The target is a DUF86 domain-containing protein from a Candidatus Woesearchaeota archaeon, possibly one domain of it: MEKYLSEAKEELKRADHLLYVSLKYTRTVDVIRNIIERLINSLELTIKDLLEHAREKKLIKEKPSNVGIMCDLIKKTFADEKIKEMVNFFLMLRKISRADYKKSSEYRRHVTMAVILDEIIINISIDKIKEYYEATADFLDYSEKIILGEKYEEY

The starting design is a 63-residue minibinder: SRERRRREAFRQFRRRLALAFSRFFRYFRENARNDPAAREEAFRRFRLRLFLIVTFFLFEISQ

A model of the two together, with the target as the first chain:
């Protein structure tokens, strides 16, 4: 059953459109934030599909609905370094999305969302959001191969 | 404590960086040296791996 992963791919397609079409014409922090939200949704759905896969394989009894519990459970269940990285990336994006931020250079190529965290400011430019998108796509690809029992070539 | 967390973040950063270079070098030597497509894919994945390692490190020390 791959319904969550199918929805995750749809969210990733929406992020692709926002990144490579919408952001070209509307260089705003609102678009950057929308991309981040698509990536968060995509990763959450991917995590849900991995847990459903684990439930079908009887590695867990139930898939929890609380995101925090899901993240803890998936890290324990798969014992896989790349899955741990995916979960940590997902949690990082959630924290970024919820943090206070400032906008700079809107409607220009160097448009930036300056995310304010306790100790630092994280500047999210177009180049960085592209990297977040690529990381998300790679995590979805990896997770799909786990679910289908295919090999993922990690060097 | 904050200092304990930063020391742990630095240890993980060093470990992940060492692993990334070791894996890349081995793959390149064994598989990608004379195959342009494999070489290009190896560099793409290595760049993404480095991006994640640096990103996690900076995020961890920021908390």
């Amino acid at each position: 059953m791959e319904k969550y992963l199918s929805e995750a791919k749809e969210e990733l397609k929406r992020a692709d459109h926002l990144l490579y079409v919408s952001l070209k014409y509307t260089r705003t922090v609102d678009v950057i934030r929308n991309i981040i939200e698509r990536l968060i949704n995509s990763l959450e759905l991917t995590i849900k599909d991995l847990l459903e896969h684990a439930r079908e394989k009887k590695l867990i009894k139930e898939k929890p609905s609380n995101v925090g519990i899901m993240c803890d459970l998936i890290k324990k269940t798969f014992a896989d370094e790349k899955i741990k990285e995916m979960v940590n990336f997902f949690l990082m994006l959630r924290k970024i999305s919820r943090a206070d931020y400032k906008k700079s250079s809107e409607y220009r190529r160097h448009v930036t969302m300056a995310v304010i965290l306790d100790e630092i400011i994280i500047n999210i430019s177009i180049d960085k959001i592209k990297e977040y998108y690529e990381a998300t796509a790679d995590f979805l690809d990896y997770s799909e191969k786990i679910i289908l029992g295919e090999k993922y070539e990690e060097y | 404590s904050r200092e304990r967390r930063r020391r742990e973040a630095f240890r993980q950063f060093r470990r992940r960086l060492a692993l990334a270079f070791s894996r890349f070098f081995r793959y390149f030597r064994e598989n990608a040296r004379n195959d342009p497509a494999a070489r290009e894919e190896a560099f793409r994945r290595f760049r993404l791996r480095l991006f994640l390692i640096v990103t996690f490190f900076l995020f961890e020390i920021s908390q």

The site is a mostly helical surface where target Phe89, Met92, Tyr132, Ala135 and Phe139 lie among many acidic residues. The binder's second helix covers it with Leu48, Phe51, Leu52, Thr55, Phe56 and Phe59. Its first helix offers arginines to target Glu81 and Glu119, and both helices meet the target's tail, which ends in Glu153, Glu154 and Tyr155. All structures and outcomes here are computational predictions, with no experimental measurements behind them.

Trial 1 is R49S+I61L, which ranks above the starting design for predicted binding. In the second helix, Arg49 forms a salt bridge with target Glu85 but also sits near target Lys82. Serine gives up both the attraction and the repulsion, Leu61 loses a glancing contact with target Glu119, and binder Arg44 gains a bridge to target Asp138. Relief of repulsion may contribute, though neither mutation is tested alone. This variant becomes the working design.

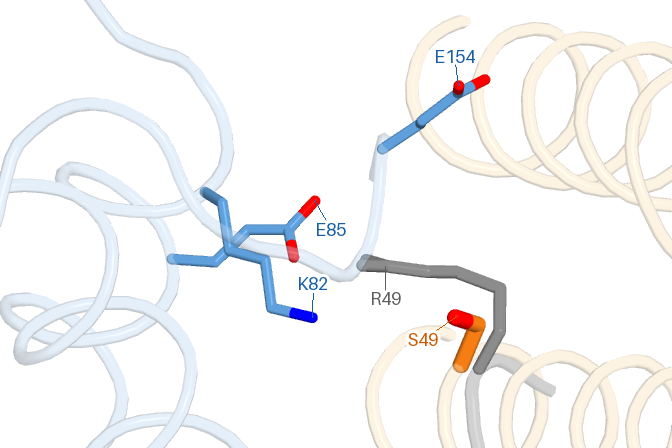
R49S near target Lys82, Glu85 and Glu154, with the old side chain gray, the new one orange and target residues blue. Here and below, any dashes link polar atoms that lie close in one sampled model; the description keeps to bonds found in a majority of the models.

Trial 2, F56R+S62R, is predicted to be highly detrimental relative to the working design. Binder Phe56 rests against target Glu85, Asn88 and Phe89, and Ser62 against target Ile120. The variant cannot be placed reliably, so its contacts are unknown. Long, charged side chains plausibly fit these partly nonpolar spots poorly.

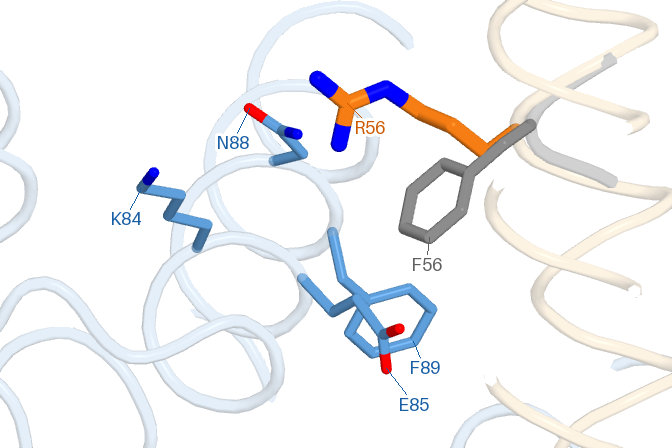
F56R laid onto the earlier pose, with target Lys84, Glu85, Asn88 and Phe89.

With R15N+Y27W+T55V, in trial 3, the modelled binder holds the target far less tightly. Asn15 loses the first helix's salt bridge to target Glu81. Trp27 keeps contact with target Tyr155 and adds a hydrogen bond to its backbone, while Val55 touches target Met92 as threonine does. The lost bridge is a suspect, but the three effects cannot be separated here.

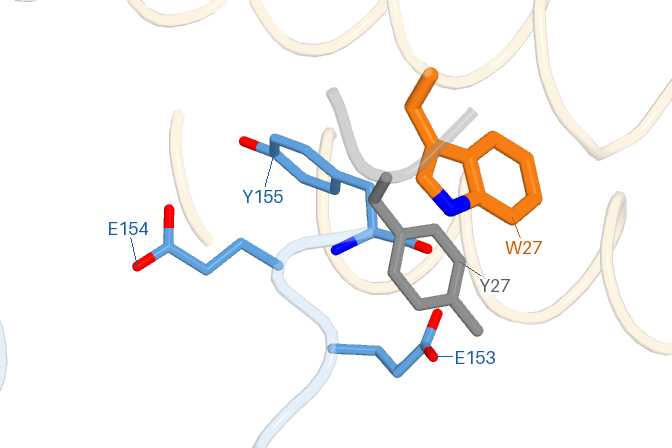
Y27W beside target Glu153, Glu154 and Tyr155.

In trial 4, F51L+L52M greatly hinders predicted binding. At the center of the second helix, Leu51 still meets target Glu131 and Tyr132 but no longer Lys128, and Met52 retains target Phe89 and Phe139. Farther along, binder Phe59 leaves target Leu117, and Ser62 replaces Gln63 in hydrogen bonding to target Lys95. Side-chain shape seems to matter, since both replacements remain hydrophobic.

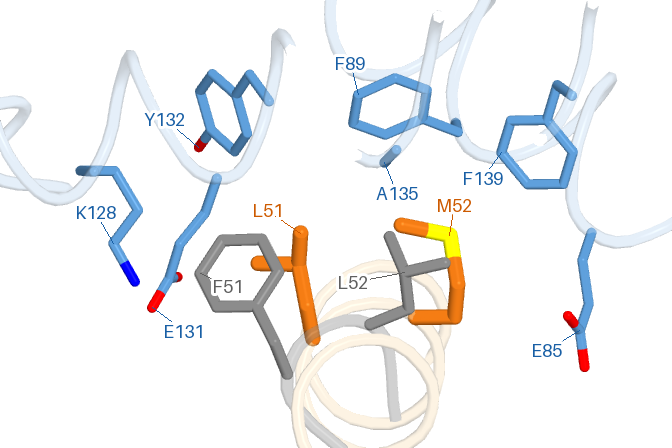
F51L and L52M among target residues including Phe89, Lys128, Tyr132 and Phe139.

For trial 5, N31D+F59T, the computed change in binding is a large decrease. Binder Asn31 has no lasting target contact, whereas Phe59 nestles against target Met92, Lys95 and Leu117. No dependable model of the complex emerges. A small, polar threonine probably cannot cover the same surface as the ring, although Asp31 may also contribute.

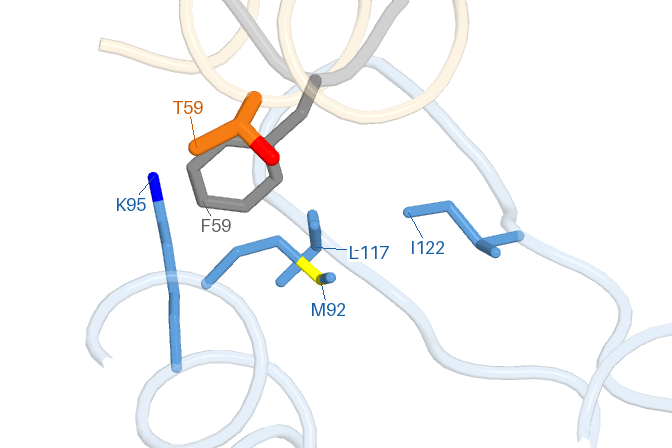
F59T with target Met92, Lys95, Leu117 and Ile122.

Trial 6 places L19K on the binder, and predicted affinity falls below that of the working design. Neither side chain at this first-helix position engages the target steadily. Binder Arg44 loses its bridge to target Asp138, which suggests an indirect effect that the local contacts do not explain.

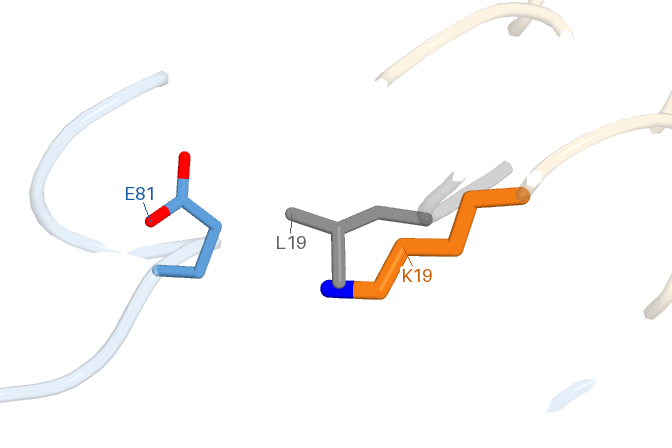
L19K near target Glu81.

Benchmarked against the working design, R15Q in trial 7 ranks lower for predicted binding. This mutation isolates the loss of the salt bridge between binder Arg15 and target Glu81. Glutamine, like asparagine in trial 3, is polar but uncharged and finds no replacement contact, so the positive charge appears to be what counts.

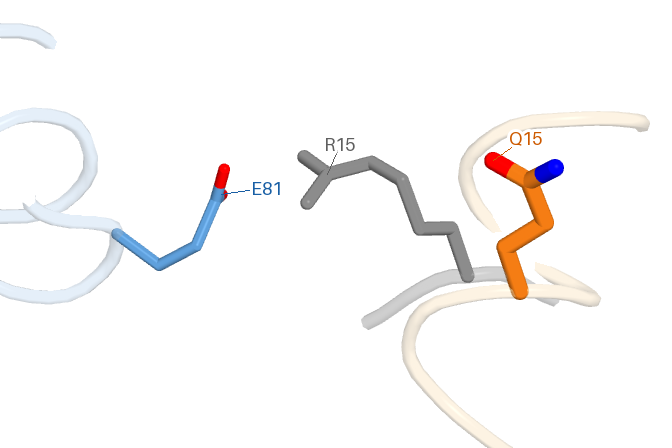
R15Q near target Glu81.

Trial 8, R44P+F56N+F59W, is expected to be very damaging to binding. Pro44 loses the bridge to target Asp138 and may distort the second helix. Asn56 hydrogen bonds to target Asn88 but leaves Phe89, and Trp59 trades target Leu117 for Asn88 and Leu91. The binder shifts: its Arg16 gains a bridge to target Glu85, while its Arg15, Phe51 and Leu52 part from target Glu81, Lys128 and Phe89, respectively. No single mutation can be blamed.

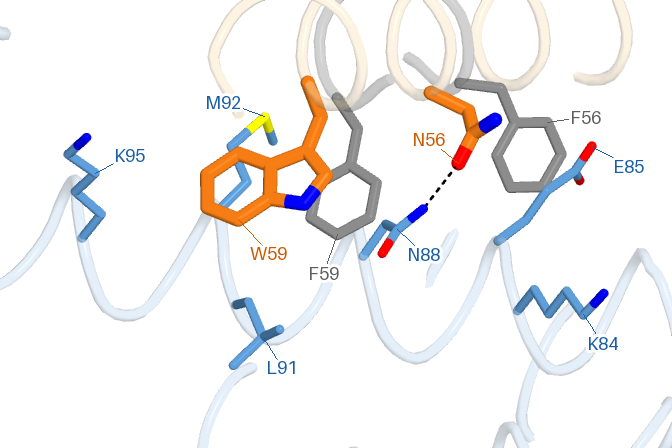
F56N and F59W, with the old binder laid onto the new pose, near target Glu85, Asn88, Leu91, Met92 and Lys95.

With R16H, in trial 9, the binder is predicted to bind less tightly. In the working design Arg16 only grazes target Asn88, and histidine makes no persistent contact. The neighboring bridge from binder Arg15 to target Glu81 disappears, so Arg16 may help hold this stretch of the first helix near the acidic surface.

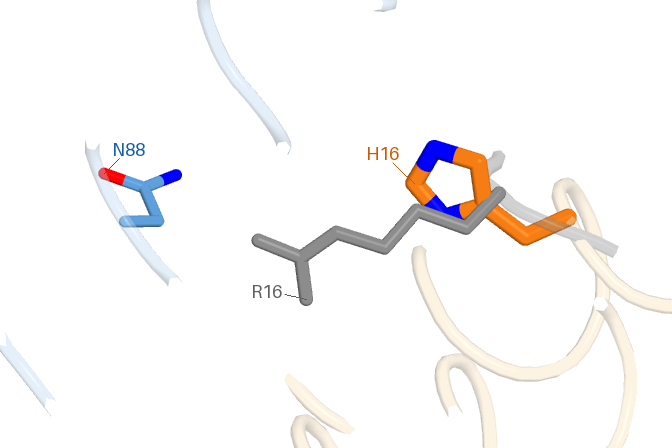
R16H near target Asn88.

In trial 10, R23K+R26Y+N31A hinders modelled binding. Lys23 exchanges arginine's faint contact with target Glu81 for a salt bridge to Glu154, while binder positions 26 and 31 have no regular partner before or after. Binder Arg44 again loses target Asp138. A new salt bridge does not guarantee a net gain.

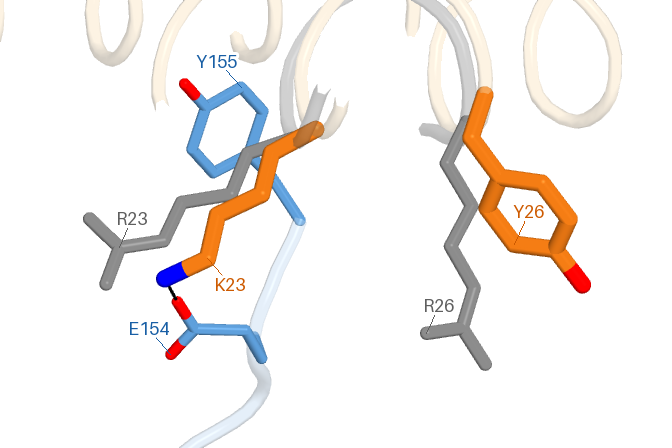
R23K and R26Y, with the old binder laid onto the new pose, near target Glu154 and Tyr155.

For trial 11, T55E, the computed change in binding is an increase. Thr55, in the second helix, lies against target Met92. Glutamate reaches target Lys128 and Tyr132, lying along both while forming a salt bridge with the lysine and a hydrogen bond with the tyrosine. An acid probably suits this spot because it has these local partners, despite the site's overall acidity. T55E joins the working design.

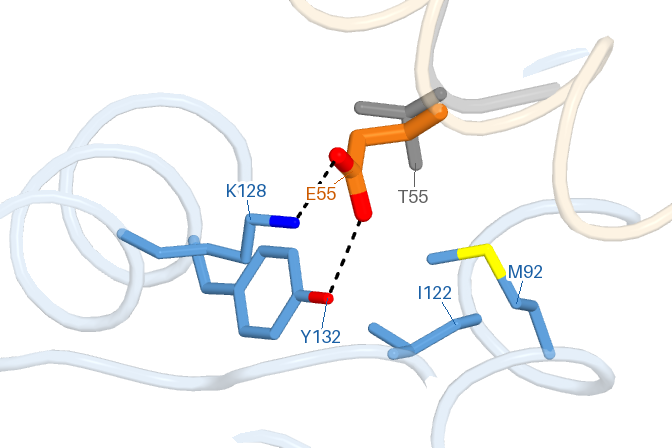
T55E with target Met92, Ile122, Lys128 and Tyr132.

Trial 12 puts R4E+F21R+R23N on the first helix, and predicted affinity rises. Asn23 keeps the contact that Arg23 now has with target Tyr155 and adds a hydrogen bond to its backbone. Binder positions 4 and 21 remain without firm contacts. Elsewhere, binder Glu55 gains target Met92, and binder Arg45 loses target Tyr152. The hydrogen bond may help, but credit belongs to the set, and all three mutations carry forward.

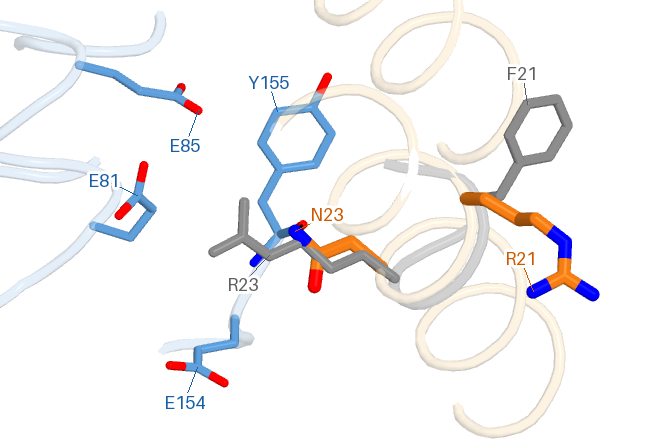
R23N and F21R with target Glu81, Glu85, Glu154 and Tyr155.

Against the updated working design, F46Y in trial 13 ranks about equally for predicted binding. Neither ring at this second-helix position holds a stable contact with the target, so the added hydroxyl seems to have little to do. The working design keeps Phe46.

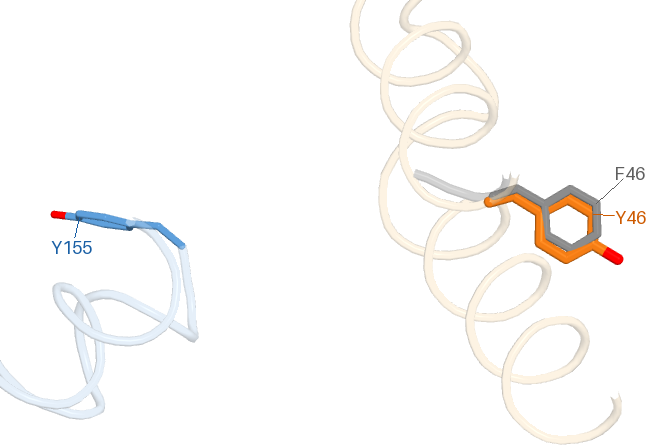
F46Y near target Tyr155.

Trial 14, R47Y, is predicted to be strongly detrimental. From the second helix, Arg47 bridges target Glu131 and Glu134, and uncharged tyrosine engages neither. Links to the target's tail also go: the hydrogen bond from binder Asn23 to Tyr155, and the bridges that binder Arg26 and Arg45 by now make to Glu154 and Glu153. Arg47 therefore appears to steady a wider polar network.

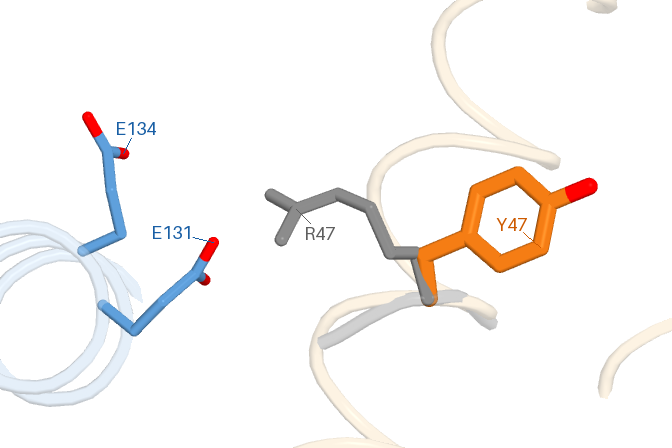
R47Y with target Glu131 and Glu134.

With R2K+R16Y+F59N, in trial 15, the binder is expected to bind far less tightly. The mutations alter Arg2, which pairs with target Glu119, Arg16, which brushes target Asn88, and Phe59, which covers target Met92, Lys95 and Leu117. The variant's placement is too uncertain to read new contacts. As in trial 5, losing the ring at 59 is a plausible but unisolated cause.

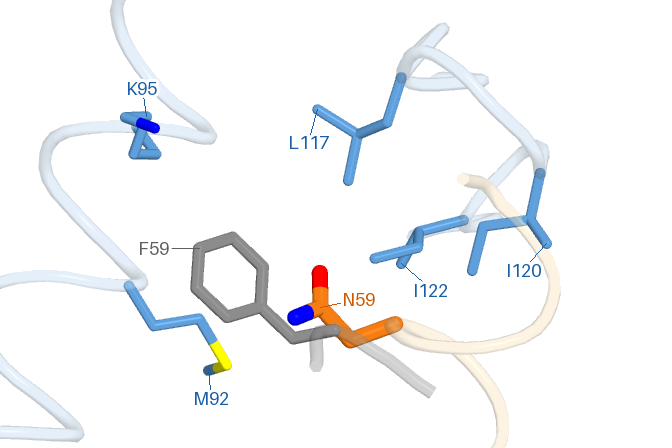
F59N laid onto the earlier pose, with target Met92, Lys95, Leu117, Ile120 and Ile122.

In trial 16, F46E hinders predicted binding. Glutamate gains only a marginal contact with target Tyr155, while binder Arg44 and Arg45 lose bridges to target Glu134 and Glu153. Since tyrosine is tolerated here, the trouble may be the negative charge, which could distract these arginines or repel the target's acidic tail.

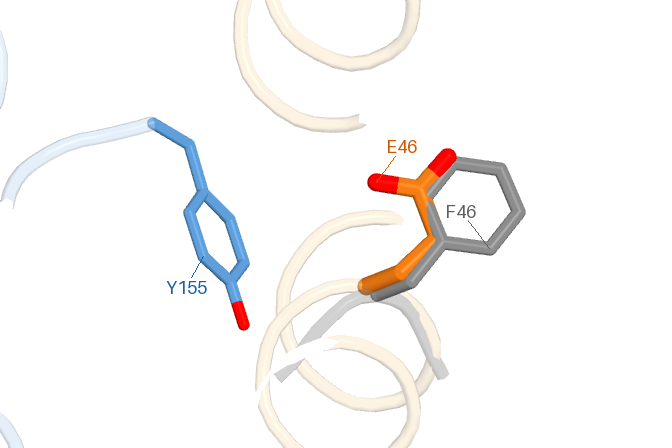
F46E near target Tyr155.

The best design comes from trial 12, carries R4E+F21R+R23N+R49S+T55E+I61L, and ranks far above the start for predicted binding, with a confidently modelled interface: SREERRREAFRQFRRRLALARSNFFRYFRENARNDPAAREEAFRRFRLSLFLIVEFFLFELSQ

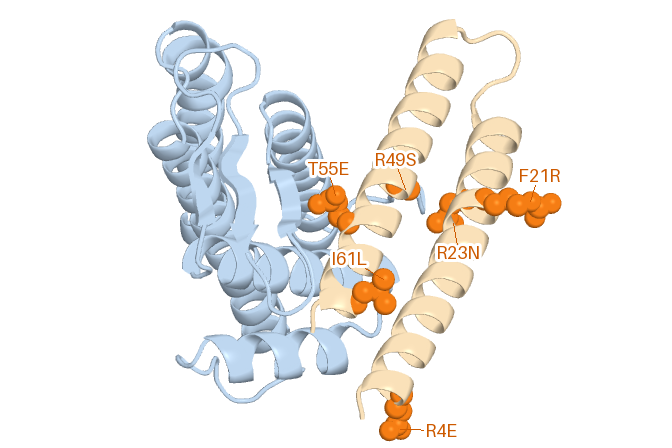
The whole final complex, with the target pale blue, the binder pale orange and side chains that differ from the start as orange spheres.

Against this target, the predictions favor a helix with a closely fitted hydrophobic face. Binder Leu48 and Leu52 cover the region around target Ala135, and phenylalanines at 51, 56 and 59 meet target Tyr132, Phe89 and Met92, respectively. Every variant replacing one of these rings fares far worse, although each carries several mutations. Within that face, position 55 favors glutamate, matched to target Lys128 and Tyr132.

Around this core, the predictions favor positive charges facing the target's acids, most clearly binder Arg47 at Glu131 and Glu134 and binder Arg15 at Glu81, with Arg16 and Leu19 retained nearby. Binder Ser49, which avoids target Lys82, and Asn23, which bonds to the target's tail, are supported only as parts of combinations. The changes to avoid are swapping the core rings for polar side chains, neutralizing Arg15 or Arg47, and placing an acid at binder position 46, where it finds no charged partner on the target.